# Fitting a nanobody to the helical face of a PadR domain

A surface rich in alanine is hard to grip, because its methyl groups offer neither charge nor side-chain hydrogen bonds. That was the problem posed by this site on the target, a bacterial protein containing a PadR transcription regulator N-terminal domain. The site consisted of helices and adjoining loops, with prolines, other nonpolar residues and a few polar side chains scattered among the alanines.

Target sequence: MTRTRRPSPQTTTVLHALAAQPATWRYGYGLGLEVGLRAGTLYPILMRLCDRGLLEAVWEDGPPPGRPPRHLYRLTGDGLQLAAATPATAPAEAAPAPARRARLRGAW

Starting nanobody (VHH, 119 residues): QVQLQESGGGLVQPGGSLRLSCAASGFTFSSSSMYWVRQAPEKGLEWVSTISPDGSITYYKDSVKGRFTVSRDNAKNTLYLQMNSLKPEDAAQYYCATVPLEPLPSLYRGQGTQVTVSS

Predicted starting complex, target first:
């Protein structure tokens, strides 16, 4: 959980993208294209949501030989709760980038 | 532009029933998942229920399961919430909501309708 208890703007957008089609299992790549996030930003968000029980992940069925299996993602009931409780009006693009905070605000 | 207008709130006694309606316009209602959320005074928003675009899949918060029924009429662009066996803890402003995908996915709510449960 973040210290403020509200998701970051990027996490909010991911939650809402999943909430737009709550019954559909989604690949991370397709989510990334929809929300404009690269894999290096997107997958840590998905992993943290899974760790919190807000997102469930299953492996795709039968990946071709030589290709790693990919996860499919869908919100849990707790994830739907967070998505519905988080307003879309967060001012992320207008706010300054967070400082390199670990040294100033303790361990994350 | 997404427009959502809730109605049907009111005052009921515990154990009573209300049916909320949400009139939707400005988006393709039949292609959109719809949500009911609620907010009690000085509390955060609470998810209540979700319904798939064709109405075939519904989800409920555990505390309302068996008492509340979400439904939709895509021909009328209308979302409904039937609330039975109402309890004092159900008293809240009730909002319908949807997730427009443009320009980015974001959840949008209407202005809400008040449900008050008192003896």
């Amino acid at each position: 959980m973040t210290r403020t208890r509200r998701p970051s703007p990027q996490t909010t957008t991911v939650l809402h993208a999943l909430a737009a089609q709550p019954a559909t299992w989604r690949y991370g790549y397709g989510l990334g294209l929809e929300v404009g996030l690269r894999a290096g930003t997107l997958y840590p968000i998905l992993m943290r949501l899974c760790d919190r029980g807000l997102l469930e992940a299953v492996w795709e069925d039968g990946p071709p030989p030589g290709r790693p299996p990919r996860h499919l993602y869908r919100l849990t009931g707790d994830g739907l709760q967070l998505a519905a409780a988080t307003p879309a009006t967060a001012p992320a693009e207008a706010a300054p980038a967070p400082a390199r905070r670990a040294r100033l605000r303790g361990a994350w | 532009q997404v427009q959502l207008q809730e109605s049907g709130g009111g005052l009921v006694q515990p154990g009573g029933s209300l049916r909320l309606s949400c009139a939707a316009s400005g988006f393709t209602f039949s292609s959109s998942s719809m949500y009911w959320v609620r907010q009690a005074p000085e509390k955060g928003l609470e998810w209540v229920s979700t319904i798939s675009p064709d109405g075939s899949i519904t989800y409920y918060k555990d505390s309302v399961k068996g008492r509340f029924t979400v439904s939709r009429d895509n021909a009328k662009n209308t979302l409904y919430l039937q609330m039975n066996s109402l309890k004092p803890e159900d008293a809240a402003q009730y909002y319908c909501a949807t997730v427009p995908l443009e320009p980015l996915p974001s959840l949008y709510r209407g202005q809400g309708t008040q449900v008050t449960v008192s003896s």

The structures and binding effects described here, however plausible, were computed rather than measured. Numbering runs sequentially along each chain and follows no antibody scheme.

In the starting model, the nanobody's CDR3 loop lay across target His16, Ala17, Ala19 and Ala20. CDR1 and CDR2 met target Pro22, while the binder's framework residues Val37, Leu45 and Trp47 covered the target helix from Leu80 to Ala85. Each mutant was built from the best design so far and compared with it.

## 1. Isoleucine 57 to aspartate and proline 105 to alanine

Binder Ile57, in CDR2, grazed target Ala23, while Pro105, in CDR3, rested against target His16, Ala17 and Glu34. Following the two mutations, the complex was predicted to be less stable, and neither was kept.

No reliable bound structure emerged. Removing the proline ring may have cost packing and loop stiffness, but the new charge at position 57 could also have been responsible.

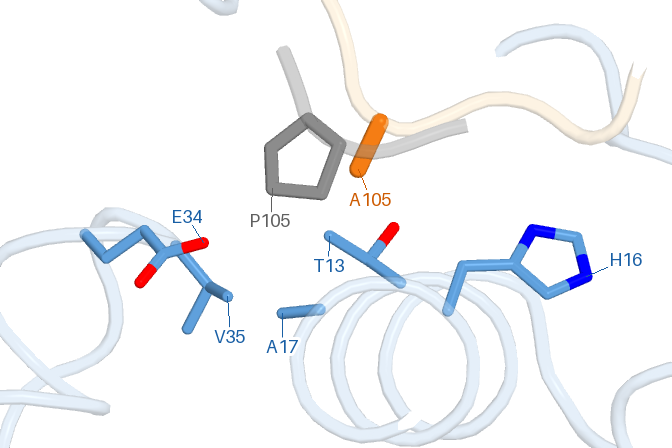
Proline 105 to alanine, with the old side chain in gray, the new one in orange and target residues, including His16, Ala17 and Glu34, in blue. In every panel, a dashed line is a polar contact in that particular model; only those that persist from model to model count as bonds in the text.

## 2. Valine 99 to asparagine

Binder Val99, in CDR3, sat against target His16, Ala19 and Ala20. Mutation to asparagine left the nanobody a weaker predicted binder, so valine stayed.

The mutant's placement was uncertain. An amide gives up hydrogen bonds to water when buried, and alanine methyl groups cannot replace them, which probably made asparagine a poor match for this patch.

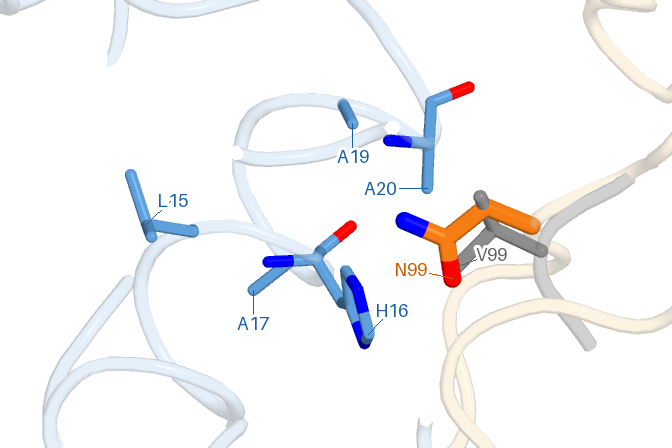
Valine 99 to asparagine, laid onto the earlier pose beside target His16, Ala19 and Ala20.

## 3. Threonine 50 to methionine and leucine 107 to tryptophan

Binder Thr50, in CDR2, just reached target Pro22. Binder Leu107, in CDR3, lay against target His16 and Ala84, and its backbone hydrogen-bonded to that histidine. Against the best design so far, this mutant lost on predicted affinity and was dropped.

Its contacts could not be assigned with confidence. Both replacements were larger, and either might have held the two surfaces apart.

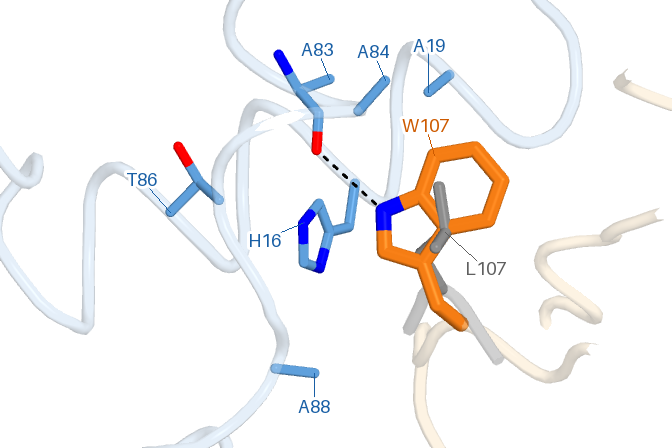
Leucine 107 to tryptophan near target His16, Ala19, Ala83 and Ala84.

## 4. Isoleucine 57 to glutamate and valine 99 to proline

Binder Ile57 had only marginal contact with target Ala23, whereas binder Val99 covered target His16, Ala19 and Ala20. Compared with the best design so far, the pair was predicted to reduce affinity and was not kept.

The model gave no dependable arrangement. Proline restricts the backbone and may have distorted CDR3, although a penalty from the glutamate could not be excluded.

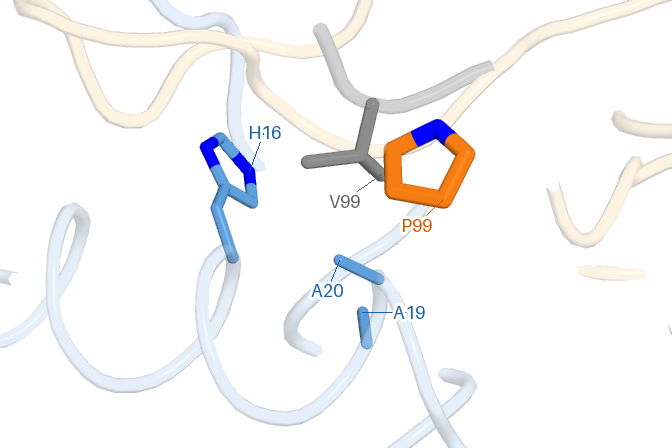
Valine 99 to proline, superimposed on the earlier pose with target His16, Ala19 and Ala20.

## 5. Valine 99 to proline and serine 106 to leucine

Both positions lay in CDR3, where Val99 met target His16, Ala19 and Ala20 and Ser106 met target Ala88. The change hurt predicted binding, and the starting design remained in place.

Again the bound geometry was unresolved. Proline 99 was shared with the previous mutant, making it a likely cause, but it was never tested alone.

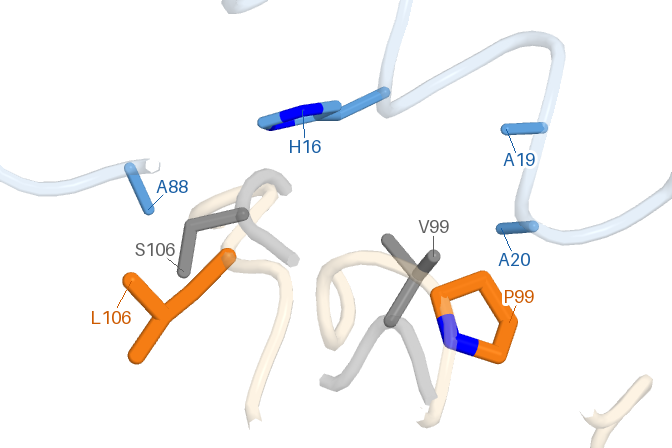
Valine 99 to proline and serine 106 to leucine, laid onto the earlier pose near target His16, Ala19, Ala20 and Ala88.

## 6. Leucine 104 to isoleucine and proline 105 to serine

In CDR3, Leu104 touched target Val35, and Pro105 fitted against target His16, Ala17 and Glu34. Following these mutations, the modelled complex was less stable, so both were discarded.

No trustworthy contacts were obtained. Together with mutant 1, the result suggested that the proline's rigid, nonpolar ring was useful, though a second mutation clouded each comparison.

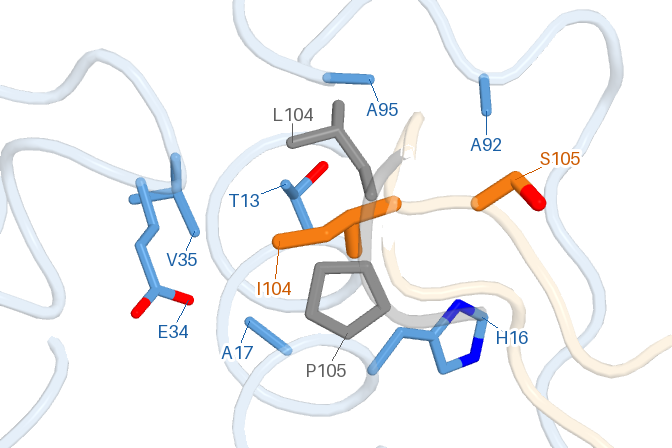
Leucine 104 to isoleucine and proline 105 to serine beside target His16, Ala17, Glu34 and Val35.

## 7. Leucine 107 to valine

Binder Leu107 spanned target His16 and Ala84. Shortening it to valine left the nanobody a weaker binder in the prediction, and leucine was retained.

The mutant could not be placed reliably. Valine is also hydrophobic, so the likely difficulty was its shorter reach or its branching next to the backbone.

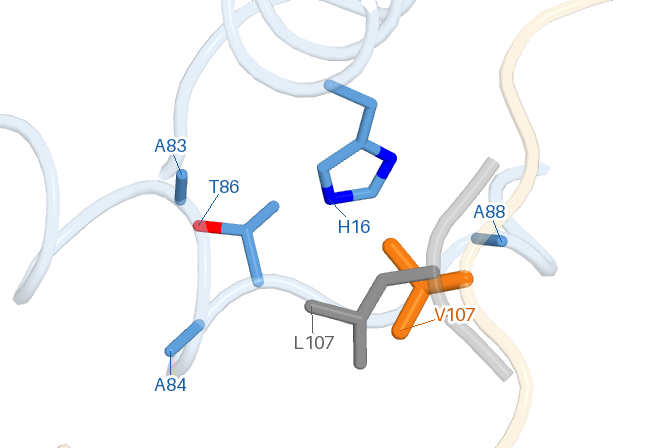
Leucine 107 to valine, overlaid on the earlier pose with target His16, Ala84 and Ala88.

## 8. Serine 33 to alanine and leucine 101 to lysine

Binder Ser33, in CDR1, hydrogen-bonded to the backbone of target Ala20 and leaned on target Pro22. Binder Leu101, in CDR3, also touched Ala20. Against the starting design, this mutant won on predicted affinity and became the best design so far.

The nanobody shifted on the target. Its Ala33 kept the Pro22 contact without the hydrogen bond, its Lys101 lay against target Gln21, and its Thr50 settled onto Pro22. A closer nonpolar fit around that proline may have helped, but neither mutation could be credited separately.

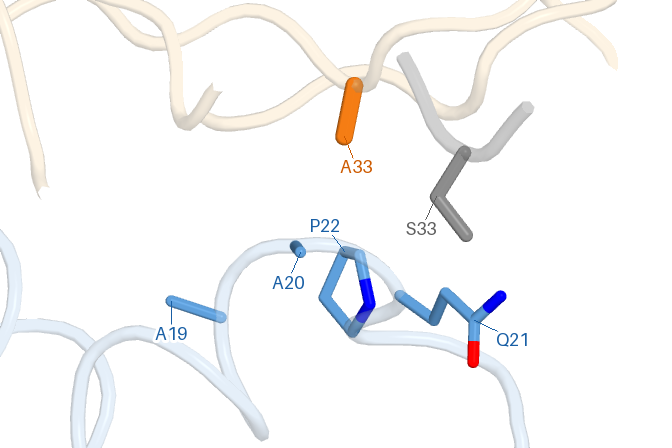
Serine 33 to alanine beside target Ala19, Ala20, Gln21 and Pro22.

## 9. Alanine 33 to leucine

The methyl group of binder Ala33 rested on target Pro22. Compared with the best design so far, leucine was predicted to reduce affinity sharply, so alanine stayed.

No convincing bound structure was found. Since both serine and alanine had fitted here, leucine was probably too large for the space.

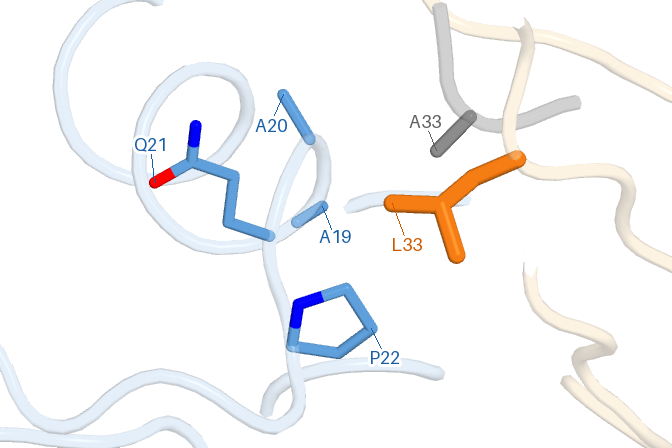
Alanine 33 to leucine near target Ala20, Gln21 and Pro22.

## 10. Serine 52 to threonine

Binder Ser52, in CDR2, had no consistent contact with the target. The change to threonine greatly helped predicted binding and was carried forward.

Thr52 only brushed target Ala23. Elsewhere, binder Tyr35 gained packing against target Ala84, and binder Leu45 lost a backbone hydrogen bond to target Gln81. These small differences did not explain so large an effect; the branched side chain may have steadied CDR2.

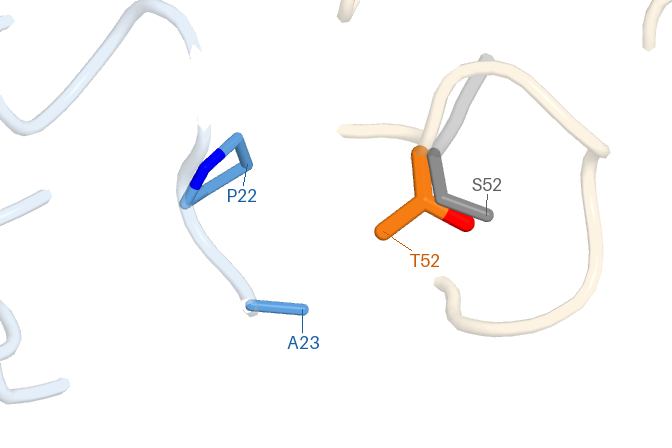
Serine 52 to threonine beside target Pro22 and Ala23.

## 11. Tyrosine 35 to valine and valine 99 to isoleucine

Binder Tyr35, in CDR1, hydrogen-bonded to the backbone of target Ala19 and nestled among target Ala19, Leu80 and Ala84. Binder Val99 met target His16, Ala19 and Ala20. Following both mutations, the complex was predicted to be far less stable, and they were dropped.

Ile99 kept valine's partners, but Val35 scarcely reached Ala84. The nanobody moved, bringing its Ala33 onto target Ala20 and its Thr52 and Tyr59 onto target Pro22. Loss of the tyrosine's ring and hydroxyl seemed the likelier cause, though it was not isolated.

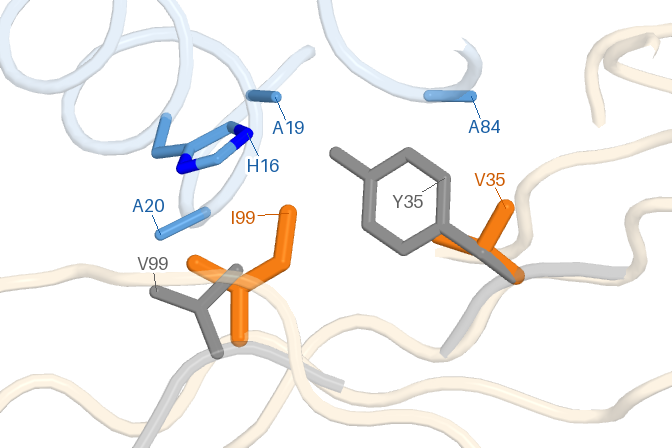
Tyrosine 35 to valine and valine 99 to isoleucine, with the old binder laid onto the new pose near target His16, Ala19, Ala20 and Ala84.

## 12. Alanine 33 to leucine and tyrosine 35 to tryptophan

In CDR1, Ala33 touched target Pro22, and Tyr35 bridged target Ala19, Leu80 and Ala84. Enlarging both left the nanobody a much weaker predicted binder, and neither mutation was kept.

The binding geometry was uncertain. Leucine 33 had already been very costly alone, so this mutant revealed little about tryptophan.

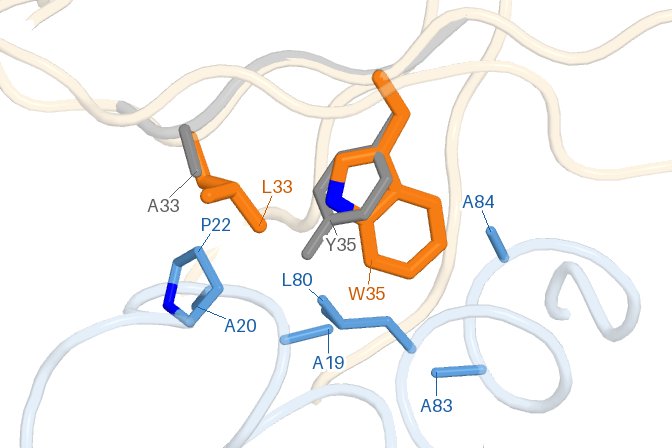
Alanine 33 to leucine and tyrosine 35 to tryptophan, laid onto the earlier pose by target Ala19, Pro22, Leu80 and Ala84.

## 13. Threonine 52 to phenylalanine and isoleucine 57 to aspartate

Both CDR2 residues made glancing contact with target Ala23. Against the best design so far, this mutant lost heavily on computed affinity and was set aside.

Its interface could not be modelled with confidence. The aromatic ring may have crowded the target loop, or the aspartate may have put an unpaired charge beside a nonpolar surface.

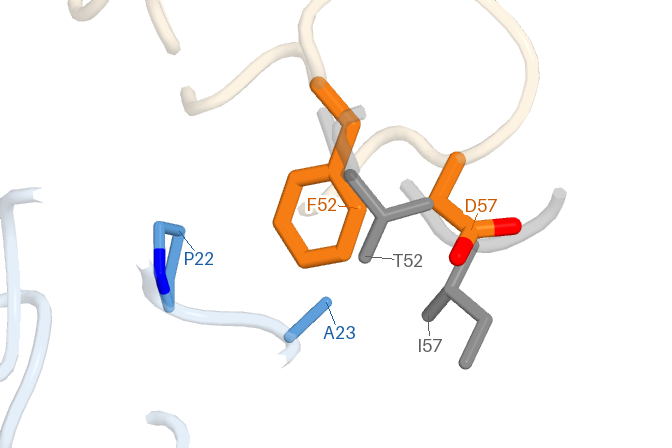
Threonine 52 to phenylalanine and isoleucine 57 to aspartate near target Pro22 and Ala23.

## 14. Serine 106 to threonine and leucine 107 to phenylalanine

Binder Ser106 now lightly touched target His16 and Ala88. Binder Leu107 lay against target His16 and Ala84, with its backbone bonded to the histidine. The pair was predicted to roughly preserve affinity, and the best design so far was unchanged.

Phe107 spread across target His16, Ala19, Ala83 and Ala84, while Thr106 grazed target His16 and Thr89. The hydrogen bond disappeared, as did the packing of binder Leu104 on target Val35 and binder Pro105 on target Glu34. Gains and losses plausibly cancelled.

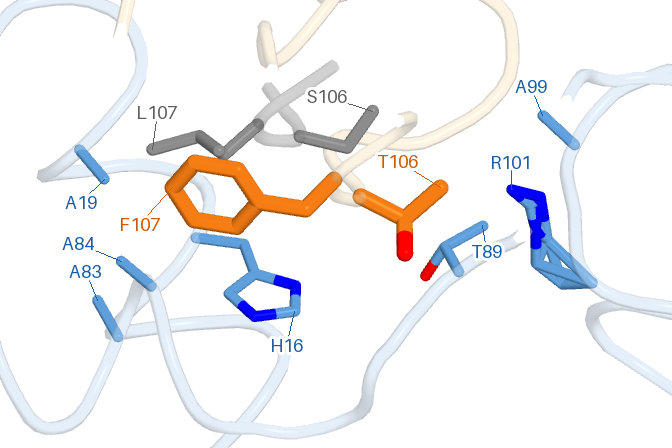
Serine 106 to threonine and leucine 107 to phenylalanine with target His16, Ala19, Ala83, Ala84 and Thr89.

## 15. Proline 100 to isoleucine and glutamate 102 to asparagine

Neither of these CDR3 residues had a lasting contact with the target. The double change helped predicted binding, and both mutations entered the best design so far.

Ile100 still had no regular partner, and Asn102 only skimmed target Pro91 and Ala92. However, binder Pro105 gained contact with target Thr13, binder Tyr108 met target Pro91, and the backbones of binder Leu107 and target Ala88 formed a hydrogen bond. Removing a proline's constraint, a charge or both may have let CDR3 seat more fully.

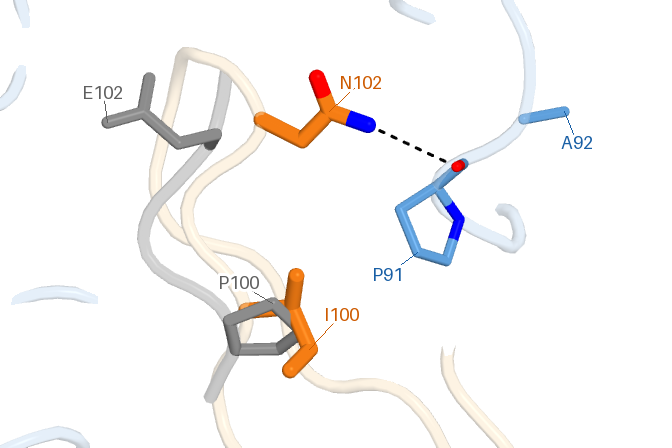
Proline 100 to isoleucine and glutamate 102 to asparagine with target Pro91 and Ala92.

## 16. Serine 106 to proline

Binder Ser106 made only slight contact with target His16 and Ala88. Following mutation to proline, the computed complex was far less stable, so serine stayed.

Pro106 still grazed Ala88, but binder Leu45, Val99 and Leu104 lost their packing on target Pro87, Ala19 and Thr13, respectively. Such scattered losses suggested that proline imposed an unsuitable backbone shape on CDR3.

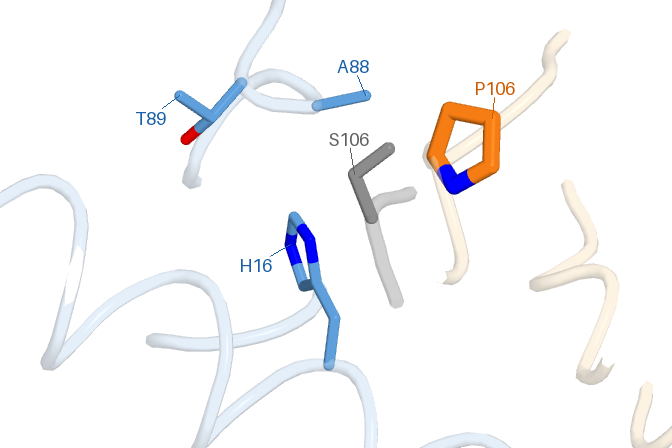
Serine 106 to proline beside target His16, Ala88 and Thr89.

## 17. Isoleucine 57 to methionine and serine 106 to glutamine

Binder Ile57 brushed target Ala23, and binder Ser106 brushed target His16 and Ala88. The mutations left the nanobody about as good a binder in the prediction and were not carried forward.

Met57 remained peripheral, while Gln106 sat more firmly on Ala88. Binder Trp47 gained a backbone hydrogen bond to target Gln81, but binder Tyr108 lost its packing on target Pro91. Both positions appeared to tolerate flexible, uncharged replacements.

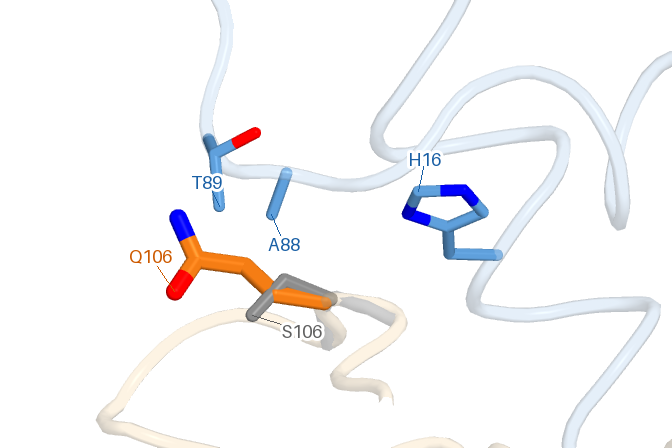
Serine 106 to glutamine beside target His16, Ala88 and Thr89.

## 18. Serine 106 to phenylalanine and leucine 107 to valine

Binder Ser106 just reached target His16 and Ala88. Binder Leu107 rested on target His16, Ala84 and Pro87, and its backbone hydrogen-bonded to His16 and Ala88. Against the best design so far, the mutant lost by a wide margin on predicted affinity and was dropped.

In a shifted complex, Phe106 met target Ala90, while Val107 touched His16 and Ala88 without hydrogen bonds. Binder Leu45, Val99 and Leu104 lost the same contacts as in mutant 16, and binder Lys101 approached the similarly charged target Arg26. Valine probably contributed, given mutant 7, but phenylalanine's share was unknown.

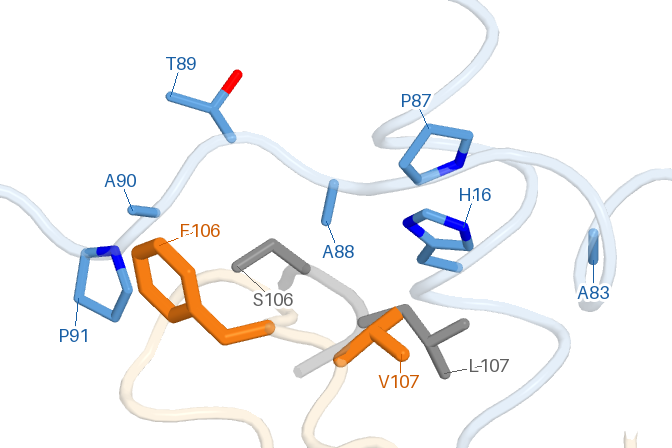
Serine 106 to phenylalanine and leucine 107 to valine near target His16, Pro87, Ala88 and Ala90.

## The best design and what the predictions favored

Mutant 15 was the best overall, with a confidently modelled interface and far better predicted binding than the start. It carried serine 33 to alanine, serine 52 to threonine, proline 100 to isoleucine, leucine 101 to lysine and glutamate 102 to asparagine.

Final sequence: QVQLQESGGGLVQPGGSLRLSCAASGFTFSSSAMYWVRQAPEKGLEWVSTITPDGSITYYKDSVKGRFTVSRDNAKNTLYLQMNSLKPEDAAQYYCATVIKNPLPSLYRGQGTQVTVSS

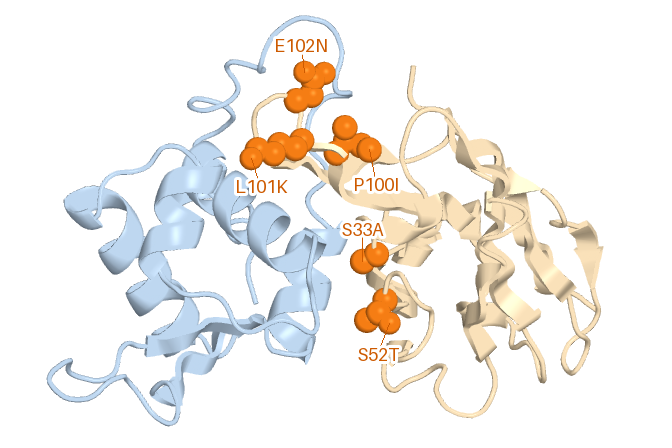
The whole final complex, with the target in pale blue, the binder in pale orange and side chains that differ from the start as orange spheres.

The predictions favored a closely fitted, largely nonpolar surface, secured by hydrogen bonds involving backbone atoms. On the binder, that meant tyrosine at 35 to bridge target Ala19 and Ala84, a compact hydrophobic residue at 99, probably proline at 105, and a side chain with leucine's reach at 107 beside target His16. Phenylalanine at 107 was tolerated alongside threonine at 106. Binder Val37, Leu45, Trp47, Tyr59 and Tyr108 also supported the interface but were never varied.

Around this core, the favored binder had a small residue at 33, threonine at 52 and the combination of Ile100, Lys101 and Asn102. The clearest things to avoid were leucine's bulk at 33, a polar amide at 99, proline at 106 and valine at 107. Paired mutations also argued, less firmly, against a small residue at 35, an aromatic ring at 52, an acid at 57 and proline at 99.